The target is a PAS domain-containing protein from Thalassobaculum, and the binder is a 66-residue minibinder.

Target sequence: MQLYFQNGASQRYGTSLMPLHNLNERLLTMPRLHVPVALEDIDGYPTLARCLAVWRKHSADRLPATIDPVEMPVEAIKGISLVDWDPKIEDWVIRLSATLMDQGHGRSMTGTRMLDIYRDEEYAGVRERLQTTLEAGEPSLARHEFVGSRNRRWAYMRLILPLSSDGTKRDRYCLIYDPASFGQRVGT

Starting binder: MKDLFNQAGSEYEILSALVRLLKDKKELVEYAIGKGFSEEDAKAKHKELKAYVAANPDDFAKYENN

The predicted pose of the binder on its target:
Amino acid sequence: MQLYFQNGASQRYGTSLMPLHNLNERLLTMPRLHVPVALEDIDGYPTLARCLAVWRKHSADRLPATIDPVEMPVEAIKGISLVDWDPKIEDWVIRLSATLMDQGHGRSMTGTRMLDIYRDEEYAGVRERLQTTLEAGEPSLARHEFVGSRNRRWAYMRLILPLSSDGTKRDRYCLIYDPASFGQRVGT
Amino acid sequence: MKDLFNQAGSEYEILSALVRLLKDKKELVEYAIGKGFSEEDAKAKHKELKAYVAANPDDFAKYENN
């Protein structure tokens, strides 16, 4: 069993172990795989392609502040998370987590800071890649893997759609796990 | 009715709201028109949601009598 700790102790079991409240989150600090995929290949992922088309309808002149779920393909909704920059803590916070994200992590991810999702050595690189994507104002497609609850590996195609609270700030995004490609890696 | 993403604390609440709107075709169509859909597109969305719920009954059973 792997135990990863970021914060001070709150509770111990038997021997002096790390805080229990972070045990499942520690399993999420395993290295993540991120493989960029050219956006023109999105037609191989029809649910994501439809989400992209909705975003393009609203993004011609300026980035939209949100996209109502009534406009999304209904099967996409369980894959949609909304993530906001919080200037008070200087980090990204999941304002609304997708059911698929929660399934992979074994808990609700709403309210989680991006700093608490990644290992310290990964976080700066992930944040830099995200900032580059959002500053360009263009969607990003990638293949992603992570280790979720009970040390299970999950793989999926992931789309990032830039949003903006006021049309100019790069302070929001919609994160979509493709429901058709989301799953555990079997037996490997 | 306001933007569903702005009101919901979870994806589950969004789906629950959409399923409740589905119970009355006129109500869902009016919601979508208020979000900028043409009437034709709003009716198409109702049809899409209805088909999705019918195809996924186990995913929606707990929304039914809230």
């Amino acid at each position: 069993m792997q135990l990863y700790f970021q914060n001070g102790a709150s509770q111990r079991y038997g021997t002096s172990l790390m805080p229990l409240h972070n045990l499942n989150e520690r399993l999420l600090t395993m290295p993540r795989l991120h493989v960029p995929v050219a956006l023109e290949d999105i037609d191989g992922y029809p649910t994501l392609a439809r989400c992209l088309a909705v975003w393009r309808k609203h993004s011609a002149d300026r980035l939209p502040a949100t996209i109502d779920p009534v406009e999304m393909p209904v099967e996409a909704i369980k894959g949609i998370s909304l993530v906001d920059w919080d200037p008070k803590i200087e980090d990204w916070v999941i304002r609304l987590s997708a059911t698929l994200m929660d399934q992979g992590h074994g808990r609700s991810m709403t309210g989680t800071r991006m700093l608490d999702i990644y290992r310290d050595e990964e976080y700066a690189g992930v944040r830099e890649r995200l900032q580059t994507t959002l500053e360009a104002g263009e969607p990003s497609l990638a293949r992603h893997e992570f280790v979720g609850s009970r040390n299970r590996r999950w793989a999926y195609m992931r789309l990032i759609l830039p949003l903006s609270s006021d049309g100019t700030k790069r302070d929001r995004y919609c994160l979509i796990y493709d429901p058709a490609s989301f799953g555990q890696r079997v037996g490997t | 009715m306001k933007d569903l993403f702005n009101q919901a604390g979870s994806e589950y609440e969004i789906l629950s709201a959409l399923v409740r709107l589905l119970k009355d075709k006129k109500e869902l169509v009016e919601y979508a028109i208020g979000k900028g859909f043409s009437e034709e597109d709003a009716k198409a969305k109702h049809k899409e949601l209805k088909a999705y719920v019918a195809a996924n009954p186990d995913d929606f059973a707990k929304y039914e009598n809230n």

The site combines a hydrophobic surface, formed by target P69, V70, V74, I77, I80, L82 and L96, with the acidic D68 and E71. Every structure and outcome here is a computed prediction, not a laboratory measurement. Each variant makes swaps in the parent, the best binder up to that point.

## Variant 1

Under Y31→A/E48→H, predicted affinity moves downward. In the parent, Y31 hydrogen-bonds to target D68 and lies against V70, while binder E48 meets target V74 near the like-charged E75. The variant cannot be placed reliably. Losing the tyrosine may outweigh any relief of repulsion, but the swaps are not separated.

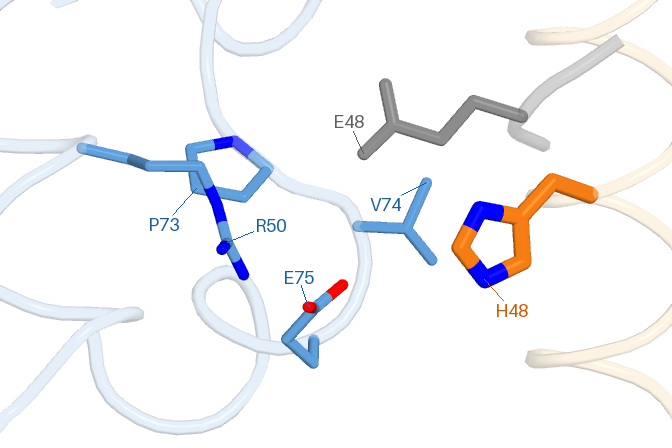
E48→H, with the old side chain gray, the new one orange, and target R50, P73, V74 and E75 blue. The close-ups each come from a single predicted structure, whose polar contacts are dashed; only those that persist from model to model count as bonds in the text.

## Variant 2

The N6→S/F37→Y variant is predicted to bind worse. Binder N6 only grazes target R95, whereas binder F37 rests on target V70 and E71. An added hydroxyl may fit poorly there, though no dependable structure emerges to show it.

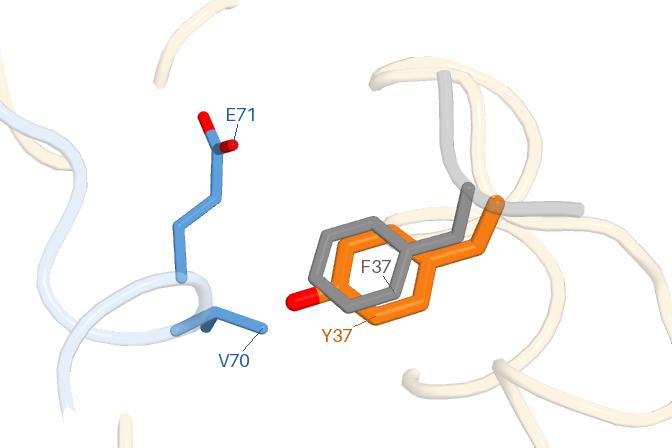
F37→Y beside target V70 and E71.

## Variant 3

Once L15→E/Y31→N is made, the binder is expected to grip more loosely than the parent. The new contacts are uncertain. Glutamate puts a charge where leucine covered target I77, and asparagine is probably too short to replace tyrosine against target D68 and V70.

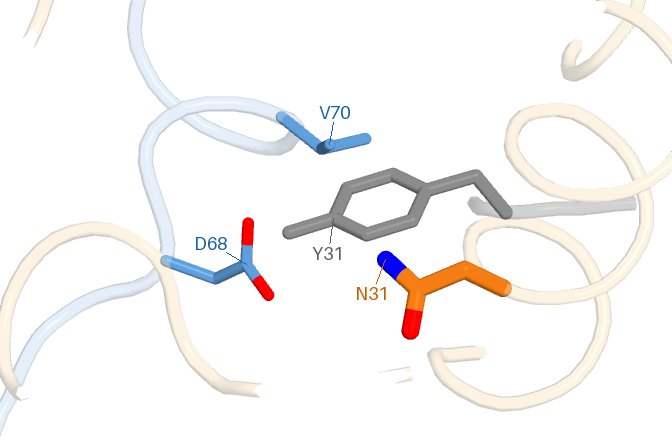
Y31→N beside target D68 and V70.

## Variant 4

Under L15→F/E48→W, computed affinity falls. Both swaps enlarge side chains that already touch the target, at I77 and V74 respectively. Crowding is plausible, but the variant's placement is too uncertain to tell.

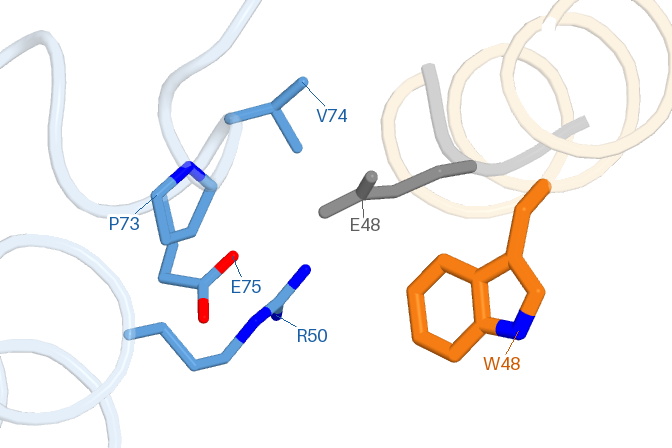
E48→W overlaid on the parent's pose, near target V74 and E75.

## Variant 5

The E11→Y/K35→A variant is predicted to bind about equally, so the parent stays. Binder position 11 remains in marginal contact, now with target I80 and L96. Alanine gives up the salt bridge to target D68. Elsewhere, binder F5 leaves target I67, and binder D3 no longer sits unfavorably near target D68, so losses and relief may cancel.

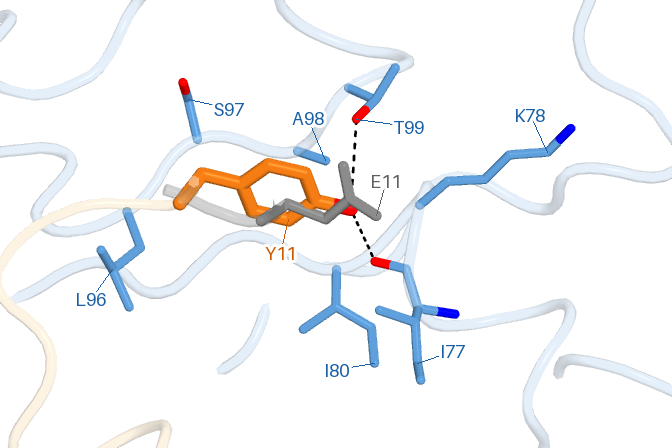
E11→Y among target I77, I80, L96 and T99.

## Variant 6

With E11→D/K35→A/K45→L, the modelled grip is far looser, and no reliable arrangement is found. The parent's K45 hydrogen-bonds to the backbone of target V70 and M72, which a leucine side chain cannot do. Since K35→A is tolerated in variant 5, suspicion falls on K45→L, although E11→D may contribute.

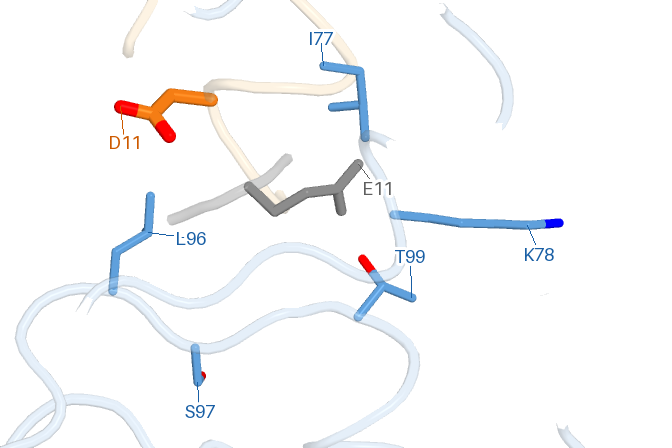
E11→D near target L96, S97 and T99.

## Variant 7

Under A32→F/F37→N/K45→N, predicted affinity drops sharply. All three original residues lie by target V70, and their replacements cannot be located with confidence. Phenylalanine may overfill the space at binder position 32, while the asparagines lack the ring of F37 and the reach of K45.

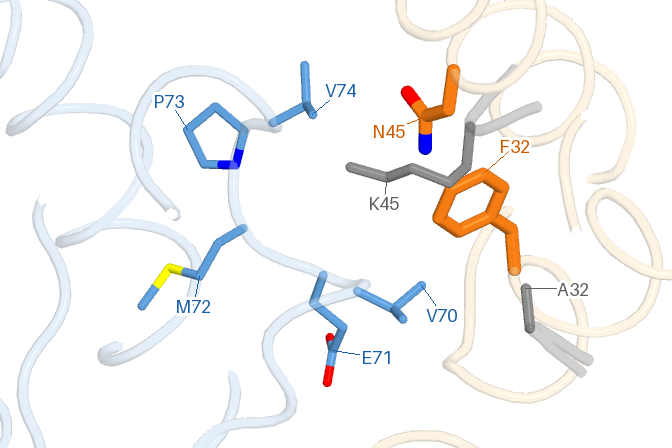
K45→N and A32→F near target V70, E71 and M72.

## Variant 8

The E11→V/F37→N variant is expected to bind about as well as the parent, which is retained. Valine settles against target I77 and L96, while asparagine only brushes target K57 and E71. Binder F5 gains target L96, and binder K45 gains target E71 but loses its hydrogen bond to V70. New hydrophobic contact may offset these losses.

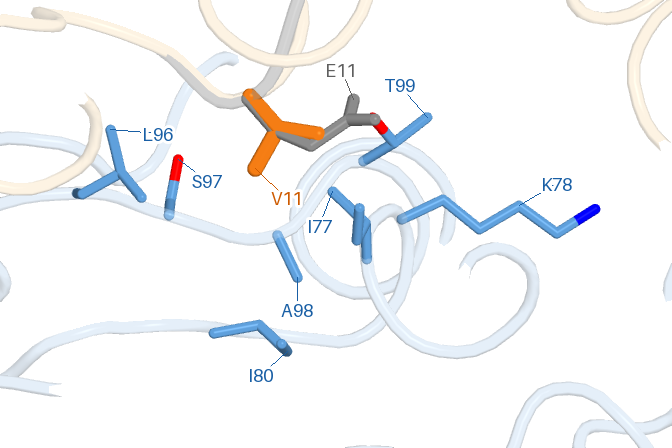
E11→V among target I77, I80 and L96.

## Variant 9

Once Y31→R/Y52→K is made, the predicted grip is far looser, with no trustworthy placement. The parent's Y31 contacts target D68 and V70, and its Y52 contacts target V74 and E75. Positive charges look complementary to those acids, but apparently cannot replace the pair of rings.

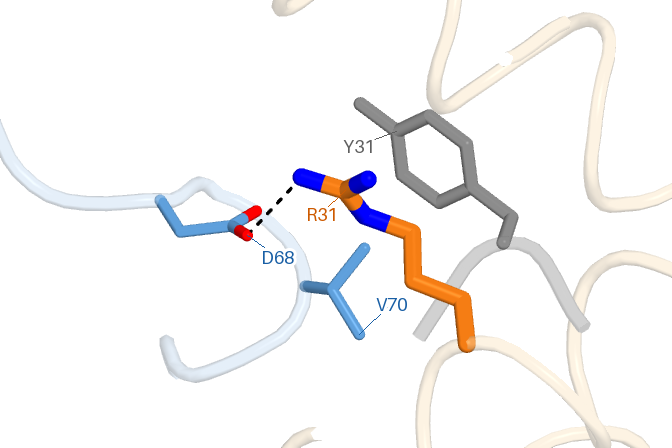
Y31→R beside target D68 and V70.

## Variant 10

Under L18→F/A32→L/E48→W, computed affinity falls steeply. Binder L18 and A32 lightly touch target V70, and binder E48 lies on target V74. Enlarging all three may obstruct the fit, though the resulting contacts are unresolved.

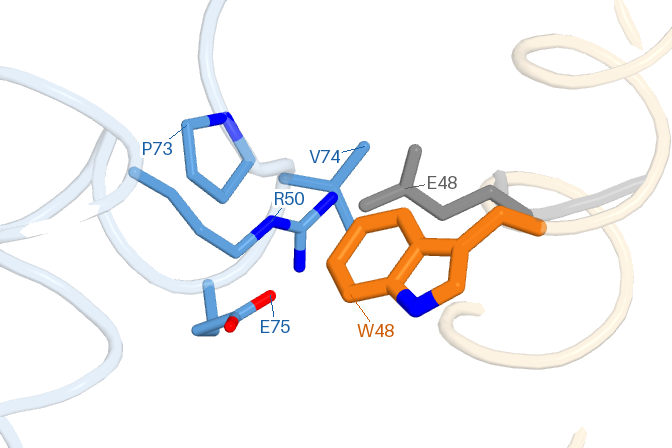
E48→W superimposed on the parent's pose, near target P73, V74 and E75.

## Variant 11

The S10→G/L28→F variant is predicted to bind far better and becomes the parent. Binder L28 had no steady contact, but phenylalanine reaches target V70. Glycine skims target R95 where serine skimmed L96.

The binder shifts: its E11 now meets target L96 and hydrogen-bonds to T110, and its K35 gains a backbone hydrogen bond with target K57. Some packing by binder F5, K35 and F37 is lost. Added hydrophobic cover and a more flexible loop could both contribute.

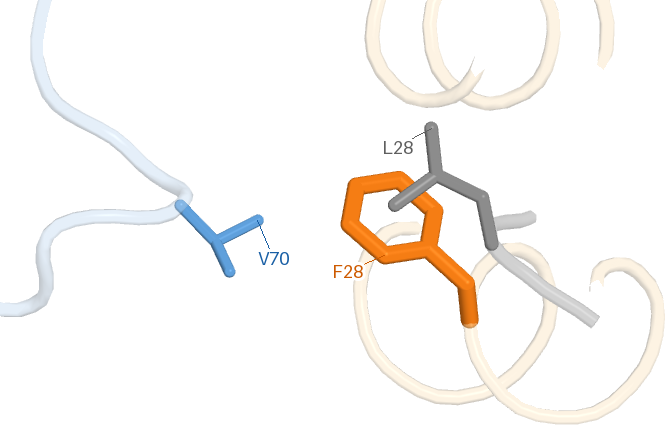
L28→F beside target V70.

## Variant 12

With F5→R/N6→A/I14→Y, the binder is expected to grip more tightly, and all three swaps carry forward. In the parent, I14 only brushes target L82 and R95. As the pose shifts again, tyrosine nestles among target I67, P69, I80, L82 and L96 and hydrogen-bonds to the I67 backbone.

Binder positions 5 and 6 disengage and G9 loses its bond to target R95, while binder F37 regains target V70. The tyrosine, offering both a ring and a polar tip, plausibly outweighs the losses, but is not tested alone.

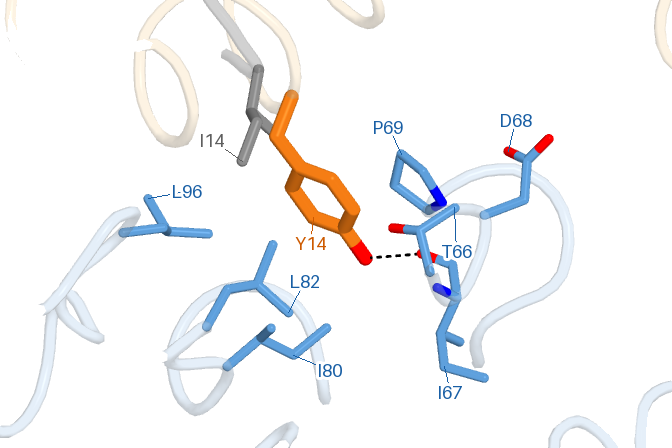
I14→Y, with the old binder laid onto the new pose, among target I67, P69, I80, L82 and L96.

## Variant 13

Under M1→W/K35→Y, predicted affinity moves far downward. Binder position 1 has no lasting contact either way. Tyrosine keeps the backbone bond with target K57 and adds contact with H58, but replaces the D68 salt bridge with a hydrogen bond. Binder F37 also loses target V70. Charge may matter in this parent, yet variant 5 tolerates its removal, so the size of the drop is not fully explained.

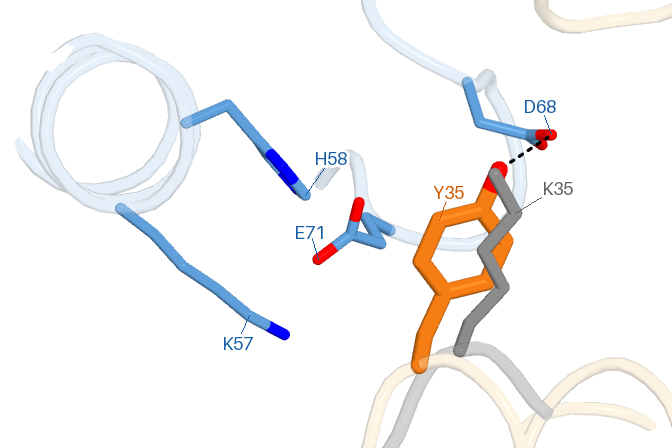
K35→Y among target K57, H58, D68 and E71.

## Variant 14

The Q7→N/L15→W variant is predicted to bind better and becomes the parent. Leucine rested on target L96, whereas tryptophan spans both I77 and L96, probably burying more hydrophobic surface. Binder position 7, previously free, just reaches target R172. The pose shifts, parting binder F37 from target V70 and binder D59 from target T99.

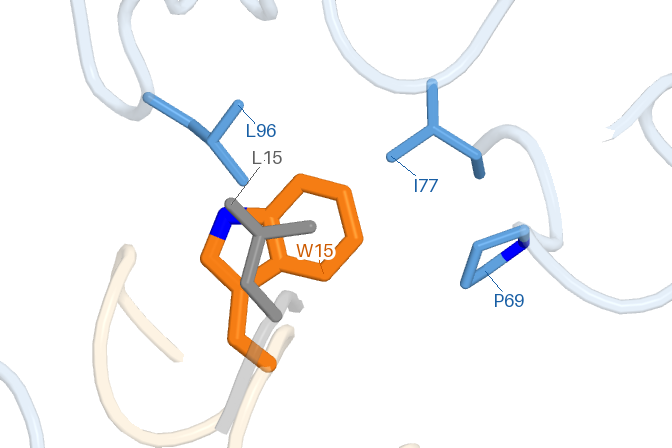
L15→W near target P69, I77 and L96.

## Variant 15

Once L18→F/K45→E is made, the modelled grip is far looser than the parent's. Phenylalanine keeps target P69 and adds V70, and binder L4 also reaches target P69. Glutamate, however, loses lysine's hydrogen bonds to the backbone of target V70 and M72. A carboxylate cannot donate to backbone carbonyls, making this the likelier cause.

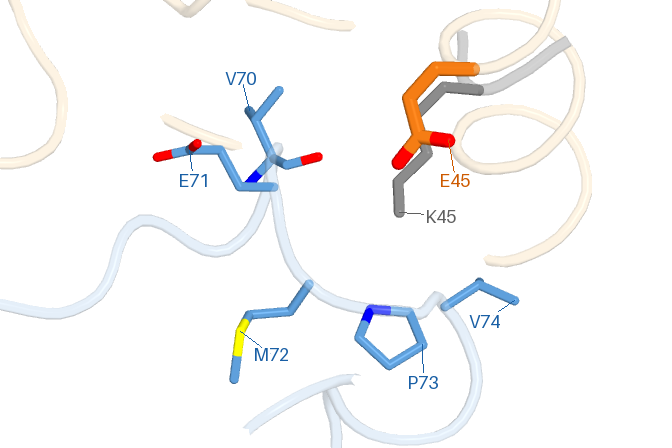
K45→E near target V70, E71 and M72.

## Variant 16

Under Y12→T/F37→M, computed affinity drops greatly. Methionine contacts target V70 where phenylalanine contacted E71. Binder position 12 has no steady contact before or after, but its neighbor E11 loses packing against target T110. These modest changes do not readily explain so large a decline.

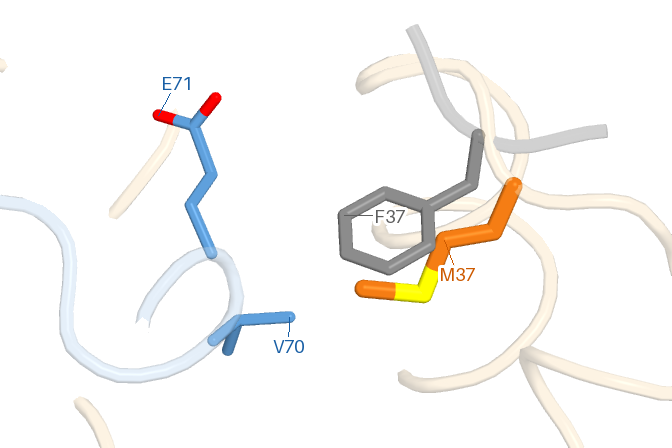
F37→M beside target V70 and E71.

## Variant 17

The L21→K/K45→L/Y52→E variant is predicted to bind far worse and has no dependable placement. It removes the lysine that bonds to the target backbone. It also puts charges where binder L21 grazed target V70 and binder Y52 covered target V74 and I77. Any of these could be costly.

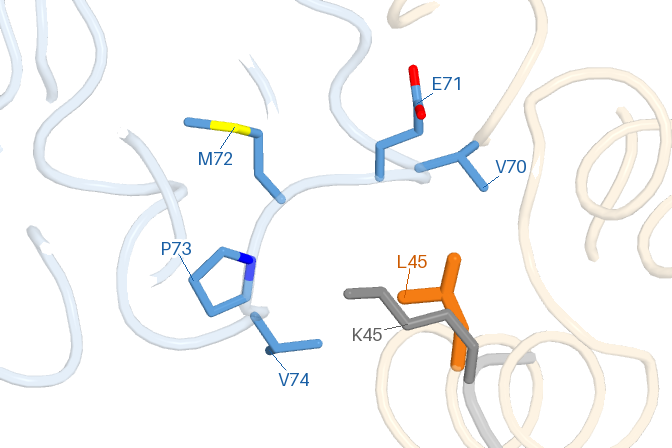
K45→L overlaid on the parent's pose, near target V70, M72 and V74.

## The resulting design

Variant 14 is the best overall, with a confidently modelled interface and far better predicted binding than the start. It carries F5→R/N6→A/Q7→N/S10→G/I14→Y/L15→W/L28→F.

Final sequence: MKDLRANAGGEYEYWSALVRLLKDKKEFVEYAIGKGFSEEDAKAKHKELKAYVAANPDDFAKYENN

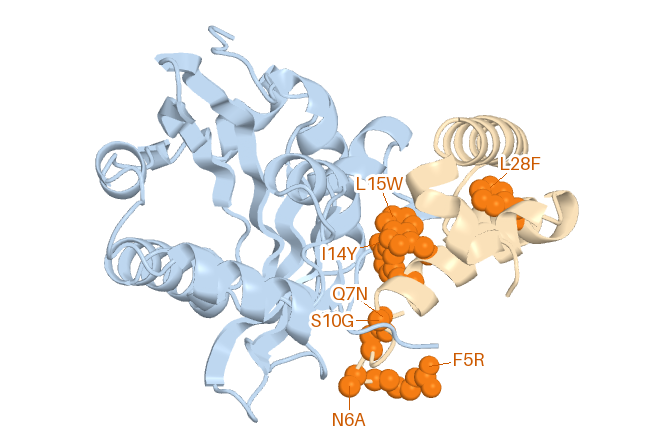
The final complex, with the target pale blue, the binder pale orange, and side chains that differ from the start as orange spheres.

The predictions favor aromatic cover over the target's hydrophobic surface: binder Y14 on target P69, L82 and L96, binder W15 on target I77 and L96, binder F28 and Y31 on target V70, and binder Y52 on target V74 and I77. Binder L18 adds contact with target P69, binder F37 with target E71, and binder E48 and L49 with target V74.

They also favor well-placed polar groups. Binder Y14 and K45 hydrogen-bond to the target backbone, while binder Y31 and K35 engage target D68. Binder E11 bonds to target T110, and binder G9 again makes its backbone bond with target R95.

Because swaps come in groups, the cautions are inferences. Every variant replacing binder Y31, K45 or Y52 fares worse, as does every one enlarging L18 or A32 or putting a ring at position 48. The predictions favor keeping those residues, especially the long, positive donor at 45, and avoiding new charges where the binder covers hydrophobic target surface.